# Designing a minibinder for a bacterial deoxyuridine 5'-triphosphate nucleotidohydrolase

Target: MKTMKRKKIELLRKSHRQPTIDFIRIREGAQIPARATRDAAGYDLSSAESCTVPSGGRVLVHTGVSVRIPRHYHIEIRPRSGLALRHGITVLNTPGTVDADYRGELMVILFNTGEEAFAIEPGDRIAQAVVVRHADVVWREIDDFDDFGTTDRGNRGFGSTGI

Starting binder: GKKQSFNDFVDAVEEEMKKIVGNPEAVKAFYDSVDFDEVFSDKALLNFFEKIYGDEEKADEKLDKHIDRILKAYEKFLKANQ

Here is the predicted structure of the unmutated complex.
């Protein structure tokens, strides 16, 4: 009785377990992605190198980490809010999308909107990785607009009155 | 009839656990301290109940009661999503 029910709970767990991201360090000084708190959505990405992001410039920064993302998930590389607020450092292509079939190094394109150069040392946390589950969809074309239906938003997605 | 999200199911299980324990703050702290799938872990649940009741036999009894409620809620969740 107890063993059968506890086996059923274990099957429930397996059906809904959290994904595993495999990683490998491919450079000396690479750091495992880590989050500051258990509830943080992002995992800090650290530089494996020294570099300087010039004022108004961009730099490709190597993390020294390659990942294997499970099917149905992707990584979004996003700026750290503190770096953005205090130093004007952002990720140029945010959110940098890393697909599940990518096997290369995680790299970060930093952009400096500030008026002073920003120095980076190995181990500095330069961005964050957010692991996202995404839907797989089937696209179905509709050839009769009357079948589309309406919403309160309607077709106002683009802001018809631009600059 | 209506589909139930997995988050709705987890919320329902948490509410049932609060009724069994009678200490909503302790149950909330447990849910906040572990990954969401660990709230169904036999080991994590037993450890929590042992901490609350201080008696292994009573903790095991409460765990069995909670497992029954989890499985009942999960059957409802599966039926809602057929």
């Amino acid at each position: 009785m107890k063993t059968m029910k506890r086996k059923k709970i274990e099957l429930l767990r397996k059906s809904h377990r959290q994904p595993t991201i495999d990683f490998i360090r491919i450079r000396e000084g690479a750091q495992i992605p880590a989050r500051a708190t258990r509830d943080a959505a992002g995992y800090d990405l650290s530089s494996a190198e020294s570099c300087t992001v010039p004022s108004g410039g961009r730099v490709l920064v190597h993390t020294g980490v390659s990942v294997r993302i499970p099917r149905h998930y992707h990584i979004e590389i996003r700026p750290r809010s503190g770096l953005a607020l205090r130093h004007g450092i952002t990720v140029l292509n945010t959110p940098g999308t890393v697909d599940a079939d990518y096997r290369g190094e995680l790299m970060v394109i930093l952009f400096n909107t500030g008026e002073e150069a920003f120095a980076i040392e190995p181990g500095d946390r330069i961005a964050q990785a957010v692991v996202v589950r995404h839907a797989d969809v089937v696209w179905r074309e509709i050839d009769d607009f009357d079948d589309f239906g309406t919403t309160d938003r309607g077709n106002r997605g683009f802001g018809s009155t631009g600059i | 009839g209506k589909k139930q999200s997995f988050n709705d199911f987890v919320d329902a299980v948490e509410e049932e656990m609060k009724k069994i324990v009678g200490n909503p703050e302790a149950v909330k702290a447990f849910y906040d301290s572990v990954d969401f799938d660990e709230v169904f872990s036999d080991k994590a649940l037993l450890n929590f109940f042992e901490k609350i009741y201080g008696d292994e036999e009573k903790a095991d009894e409460k765990l069995d009661k909670h497992i029954d409620r989890i499985l009942k809620a999960y059957e409802k969740f599966l039926k809602a999503n057929q």

All structures and outcomes here are computed predictions, and none has been checked by experiment.

## Mutant 1: D37Q and Y74G

Problem: The starting binder, our first reference, has no reliable position on the target. What happens with D to Q at position 37, in a loop, and Y to G at position 74, in helix 4?

Solution: The mutant comes out behind in the prediction. Its placement is also uncertain, so contacts cannot explain why.

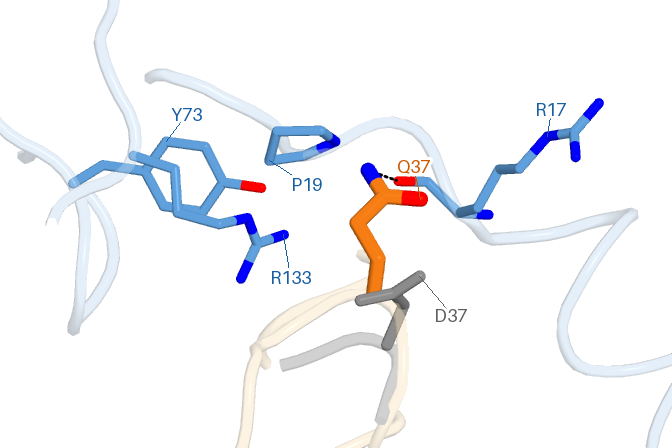
Binder change D37Q, old side chain gray and new orange, with target R17, P19, Y73 and R133 in blue. Each close-up shows one of several predicted models, with close polar atoms joined by dashes; a bond that most other predictions lack is treated as absent in the text.

## Mutant 2: D35L and Y74I

Problem: With no dependable contacts to go on, what about D to L at loop position 35 and Y to I at position 74?

Solution: The modelled interaction gets weaker, again without a trustworthy pose to interpret.

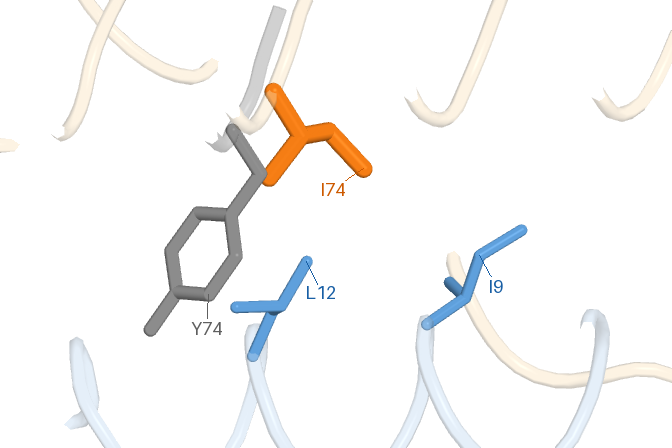
Binder change Y74I, with target I9 and L12.

## Mutant 3: S41D

Problem: The binder's loop residue S41 has no established partner. How does S to D at position 41 fare?

Solution: It comes out ahead in the prediction and becomes the reference. The binder now takes a definite pose, with D41 lying against target R13 in a salt bridge. An acid probably helps locate the loop on this positively charged target helix.

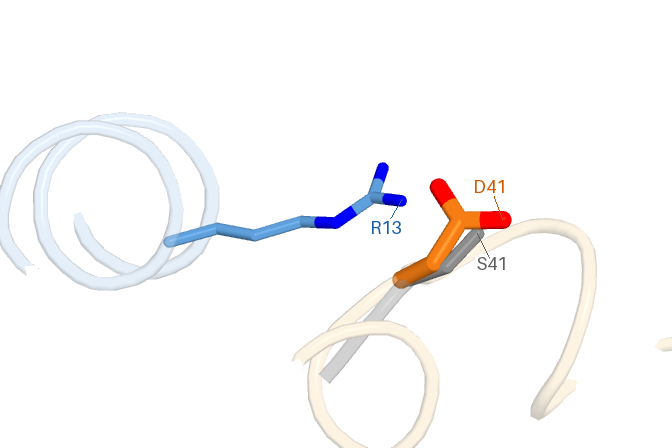
Binder change S41D, with target R13.

## Mutant 4: D35E and F36Y

Problem: In the same loop, D35 packs and pairs with target R133, while F36 touches target R17, Q18, P19 and Y73. What follows from D to E at position 35 and F to Y at position 36?

Solution: The modelled interaction gets stronger, and both changes carry forward. E35 keeps the salt bridge without the packing. Y36 rests on target Q18, P19 and P70 and hydrogen bonds to the T20 backbone, while binder D37 gains a salt bridge to target R17. The new hydroxyl plausibly anchors the ring, though this mutant cannot separate the two changes.

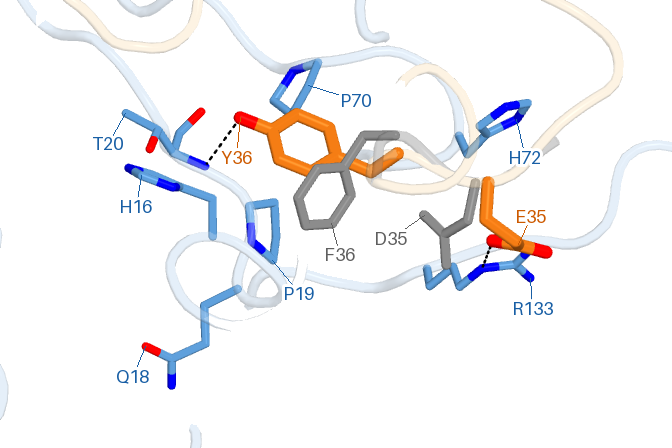
Binder changes F36Y and D35E, with target H16, Q18, P19, T20, P70, H72 and R133.

## Mutant 5: F40L

Problem: The binder's loop residue F40 leans on target L12. What does F to L at position 40 do?

Solution: This mutant falls behind in the prediction. L40 touches target R13 instead, and binder F77 reaches target H16. Binder Y36 loses its bond to target T20, and binder D37 its bridge to target R17, suggesting that the smaller side chain shifts the loop.

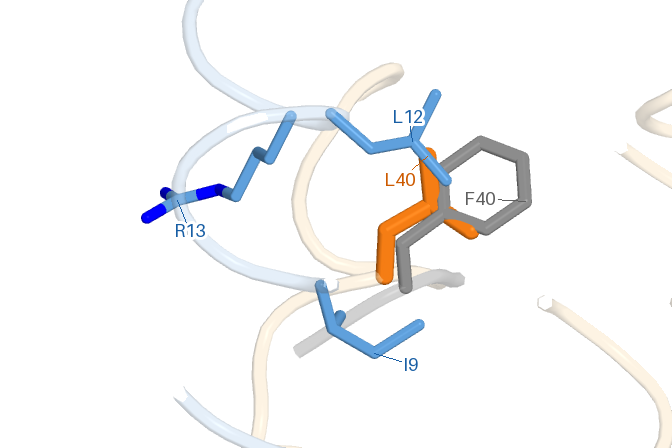
Binder change F40L, with target I9, L12 and R13.

## Mutant 6: F40D and I70V

Problem: Binder F40 contacts target L12, and I70 in helix 4 contacts target I9. What about F to D at position 40 with I to V at position 70?

Solution: The modelled interaction gets much weaker, and the pose becomes unreliable. Adding a charge and trimming a side chain beside this hydrophobic patch could both contribute.

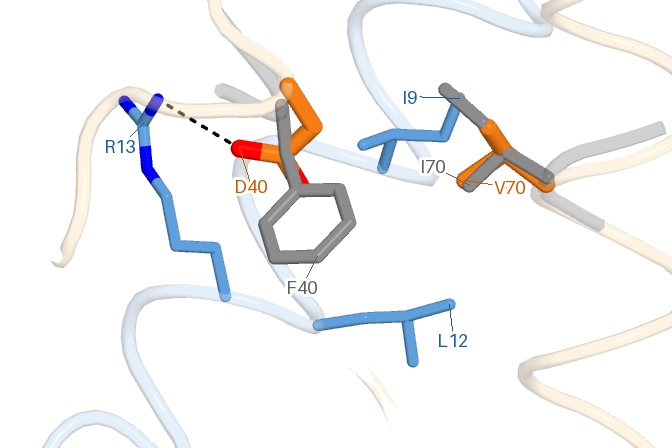
Binder changes F40D and I70V, with target I9, L12 and R13.

## Mutant 7: N7H and L71Q

Problem: N7 in binder helix 1 hydrogen bonds to target D22 and the T20 backbone. L71 in helix 4 sits against target K5, K8 and I9. How do N to H at position 7 and L to Q at position 71 fare?

Solution: They come out far behind in the prediction, with no settled placement. Histidine may fit asparagine's polar site poorly, or glutamine may spoil leucine's nonpolar packing.

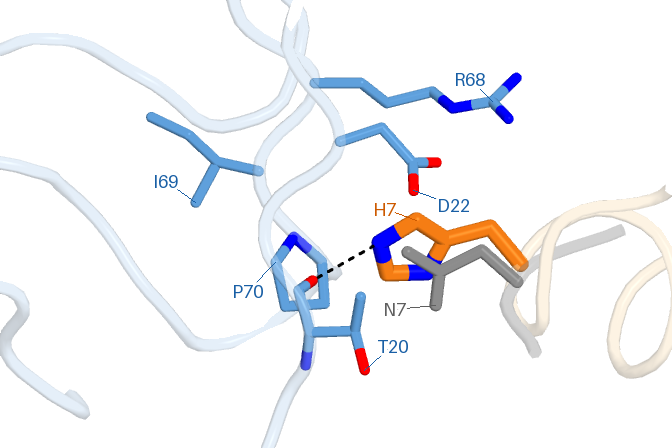
Binder change N7H, with target T20, D22, R68, I69 and P70.

## Mutant 8: F6W

Problem: F6 in binder helix 1 touches target H16. What is the effect of F to W at position 6?

Solution: The result is a much weaker modelled interaction. W6 reaches target L12 as well as H16, and binder S5 hydrogen bonds to target R68, but binder Y36 loses its bond to target T20. In these surroundings, the larger ring may displace the loop.

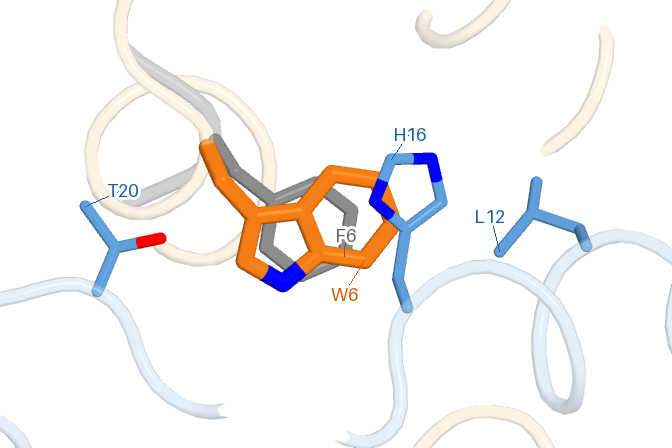
Binder change F6W, with target L12, H16 and T20.

## Mutant 9: E14M and E38D

Problem: E14 in binder helix 1 forms a salt bridge with target R71, while loop residue E38 only grazes target R13. What comes of E to M at position 14 and E to D at position 38?

Solution: The prediction puts this mutant far behind. D38 gains a bridge to target R13, but M14 has no lasting partner, and binder Y36 lets go of target T20. The losses apparently outweigh this and other new contacts.

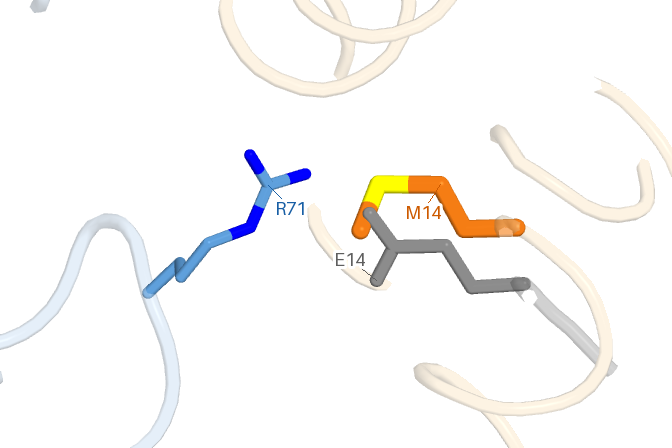
Binder change E14M, with target R71.

## Mutant 10: V34N and E35D

Problem: The backbone of binder V34 hydrogen bonds to target H72, and its neighbour E35 pairs with target R133. What about V to N at position 34 and E to D at position 35?

Solution: The modelled interaction gets weaker, although both contacts survive. Binder Y36 leaves target T20 and P70 and bonds to the backbone of H16, R17 and Q18, while binder D37 loses its bridge to target R13. This loop arrangement seems less favorable.

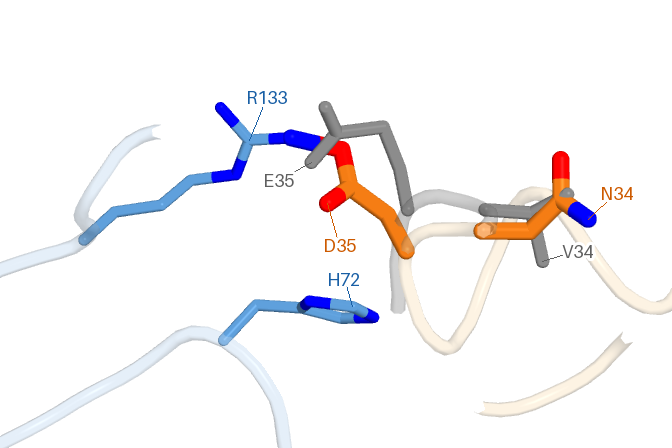
Binder changes E35D and V34N, with target H72 and R133.

## Mutant 11: Y36F and I67M

Problem: Binder Y36 bonds to target T20 and covers Q18, P19 and P70. I67 in helix 4 nestles against target K5, R6 and I9. How do Y to F at position 36 and I to M at position 67 compare?

Solution: They land far behind the reference in the prediction. M67 keeps the same partners, while F36 returns to its earlier contacts, without the T20 bond. The missing hydroxyl is a likely cause, though methionine may also matter.

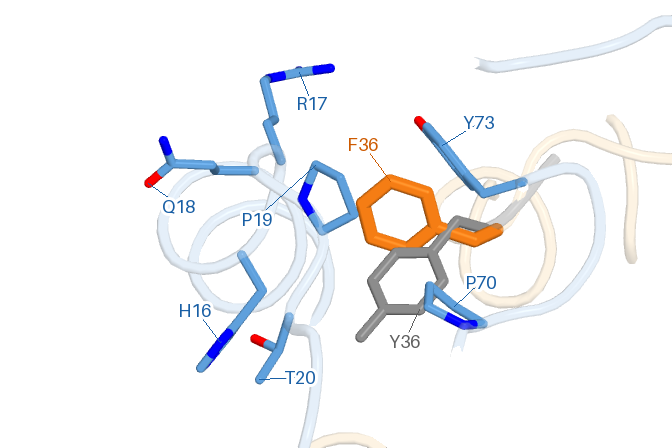
Binder change Y36F, with target H16 through T20, P70 and Y73.

## Mutant 12: F6W and I67E

Problem: Binder F6 meets target H16, and binder I67 meets target K5, R6 and I9. What happens with F to W at position 6 and I to E at position 67?

Solution: The modelled interaction gets much weaker, and no dependable pose remains. W6 is already costly alone, and glutamate probably suits target I9 poorly despite the positive charges nearby.

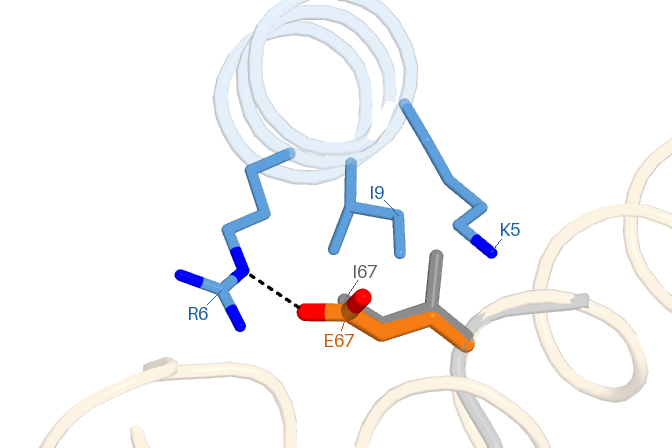
Binder change I67E, with target K5, R6 and I9.

## Mutant 13: H66Q

Problem: H66 in binder helix 4 makes no consistent target contact. Does H to Q at position 66 matter?

Solution: The prediction is about level, so the reference stays. Q66 is likewise unengaged, which probably explains the tie. Elsewhere, binder F77 gains contact with target H16, and binder D60 loses its bridge to target R6.

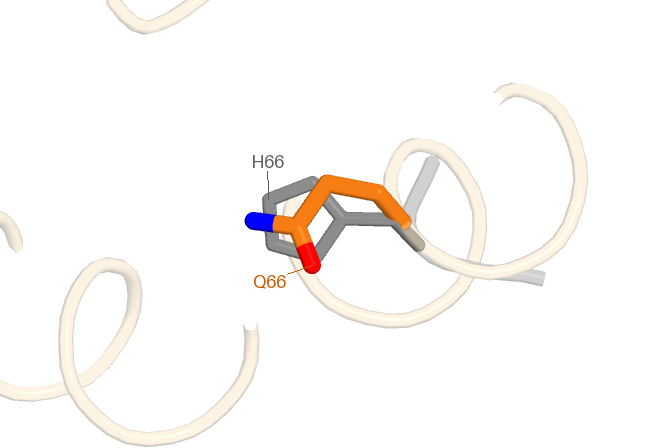
Binder change H66Q, with no target residue near enough to draw.

## Mutant 14: F6L and D68Q

Problem: Binder F6 touches target H16, and D68 in helix 4 forms a salt bridge with target K5. What do F to L at position 6 and D to Q at position 68 bring?

Solution: The mutant comes out far behind in the prediction and cannot be placed reliably. Losing the aromatic ring, the charge or both could be responsible.

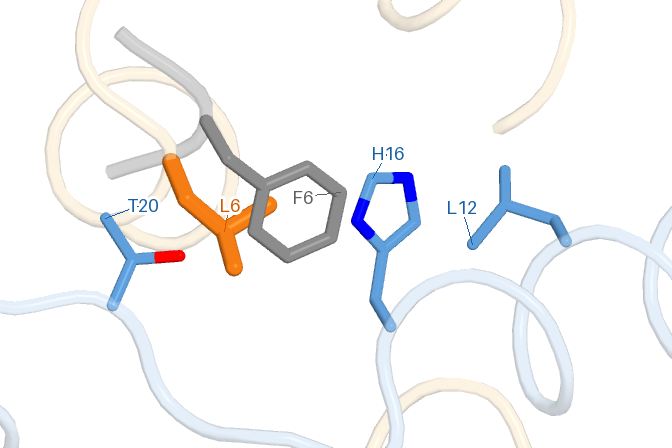
Binder change F6L, with target L12, H16 and T20.

## Mutant 15: F6W and F40L

Problem: Binder F6 and F40 touch target H16 and L12, respectively. What happens when F to W at position 6 joins F to L at position 40?

Solution: The modelled interaction gets stronger, giving a new reference, although each change loses alone. W6 contacts target L12 and H16, and L40 contacts target L12 and R13. Binder S5 bonds to target R68, and this time binder Y36 keeps its hold on target T20. The smaller leucine may make room for tryptophan around L12.

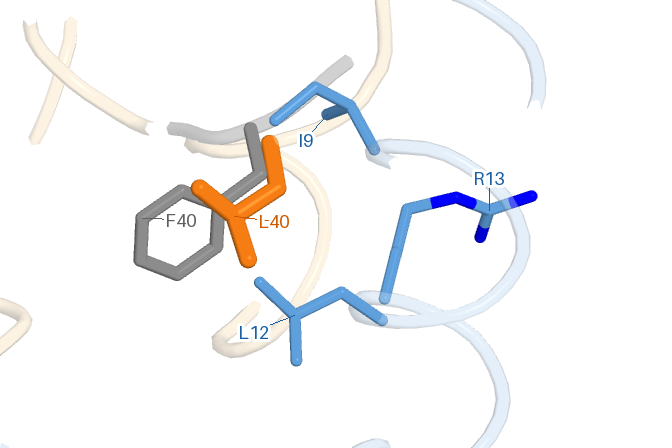
Binder change F40L, with target I9, L12 and R13.

## Mutant 16: V10L and D42E

Problem: V10 in binder helix 1 has no regular target partner, and D42 in helix 3 sits near the like charge of target E10. What about V to L at position 10 and D to E at position 42?

Solution: The pair comes out ahead in the prediction and is kept. E42 packs against target R6 in a salt bridge, L10 stays off the interface, and binder L40 loses touch with target L12. The longer acid probably trades repulsion for attraction, though L10 could help within the binder.

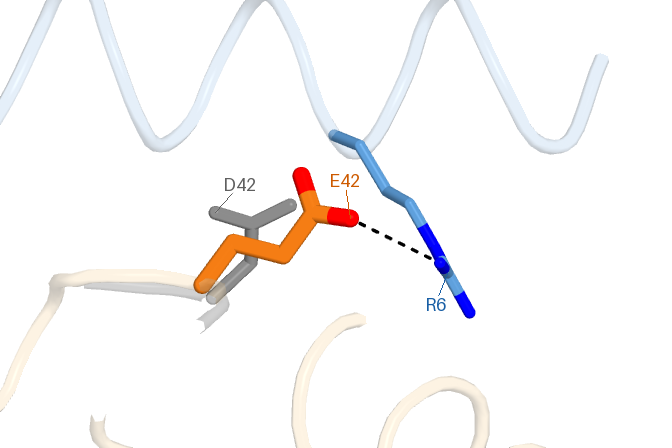
Binder change D42E, with target R6.

## Mutant 17: N7H and I67M

Problem: Binder N7 bonds to target T20 and D22, and binder I67 lies on target K5, R6 and I9. How do N to H at position 7 and I to M at position 67 fare?

Solution: The modelled interaction gets much weaker. H7 keeps target T20 but exchanges D22 for R68 and P70, while M67 retains its partners. Binder Y36 and D32 lose their hydrogen bonds to target T20 and H72, respectively. The bulkier histidine may disturb this network, but neither change is tested alone.

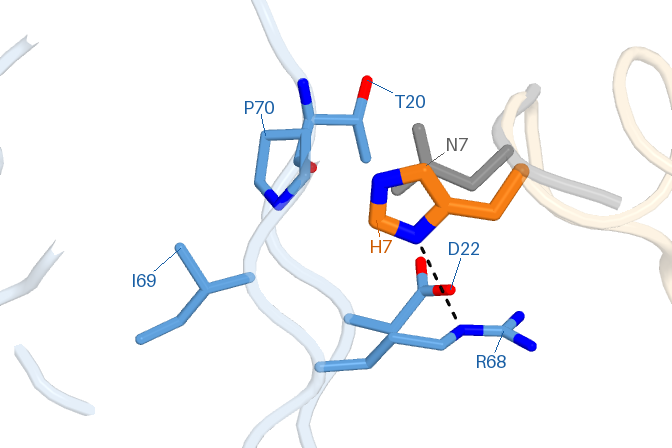
Binder change N7H, with target T20, D22, R68, I69 and P70.

## The final design and what this target wants

The best design is mutant 16, far ahead of the start in the prediction and with a confidently modelled interface. It carries F6W, V10L, D35E, F36Y, F40L, S41D and D42E.

Final binder: GKKQSWNDFLDAVEEEMKKIVGNPEAVKAFYDSVEYDEVLDEKALLNFFEKIYGDEEKADEKLDKHIDRILKAYEKFLKANQ

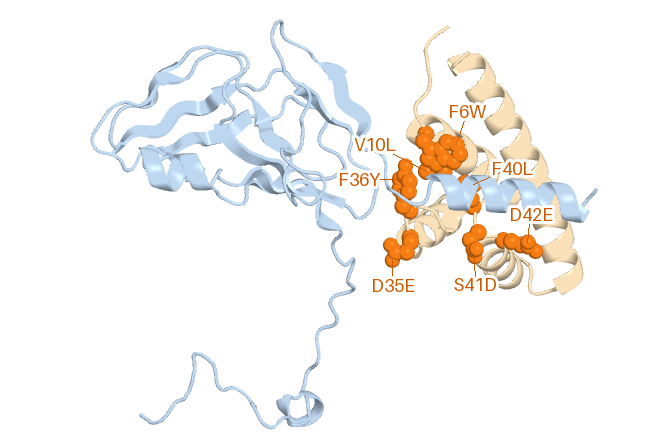
The final complex, target pale blue and binder pale orange, with side chains that differ from the start as orange spheres.

The predictions favor acids facing the target's many basic residues. Binder D37 and D41 pair with target R13, binder E42 with target R6, and binder D60, D64 and D68 with the target's K2, K5 and R6 cluster. Binder E14 and E35 add bridges to target R71 and R133. They also favor nonpolar side chains at binder positions 67, 70 and 71, around target I9.

Around target T20, the preferred binder residues are asparagine at 7 and tyrosine at 36, both bonding to its backbone. Near target L12, sizes appear coupled: tryptophan at binder position 6 is favored together with leucine at 40.

The predictions argue against making either of those last two changes alone. Less certainly, since the evidence comes from paired changes, they discourage polar residues at 67 or 71 and removing the acids at 14 or 68. Above all, they disfavor losing the bond from binder Y36 to target T20: every mutant that gives it up falls behind, even when it gains contacts elsewhere.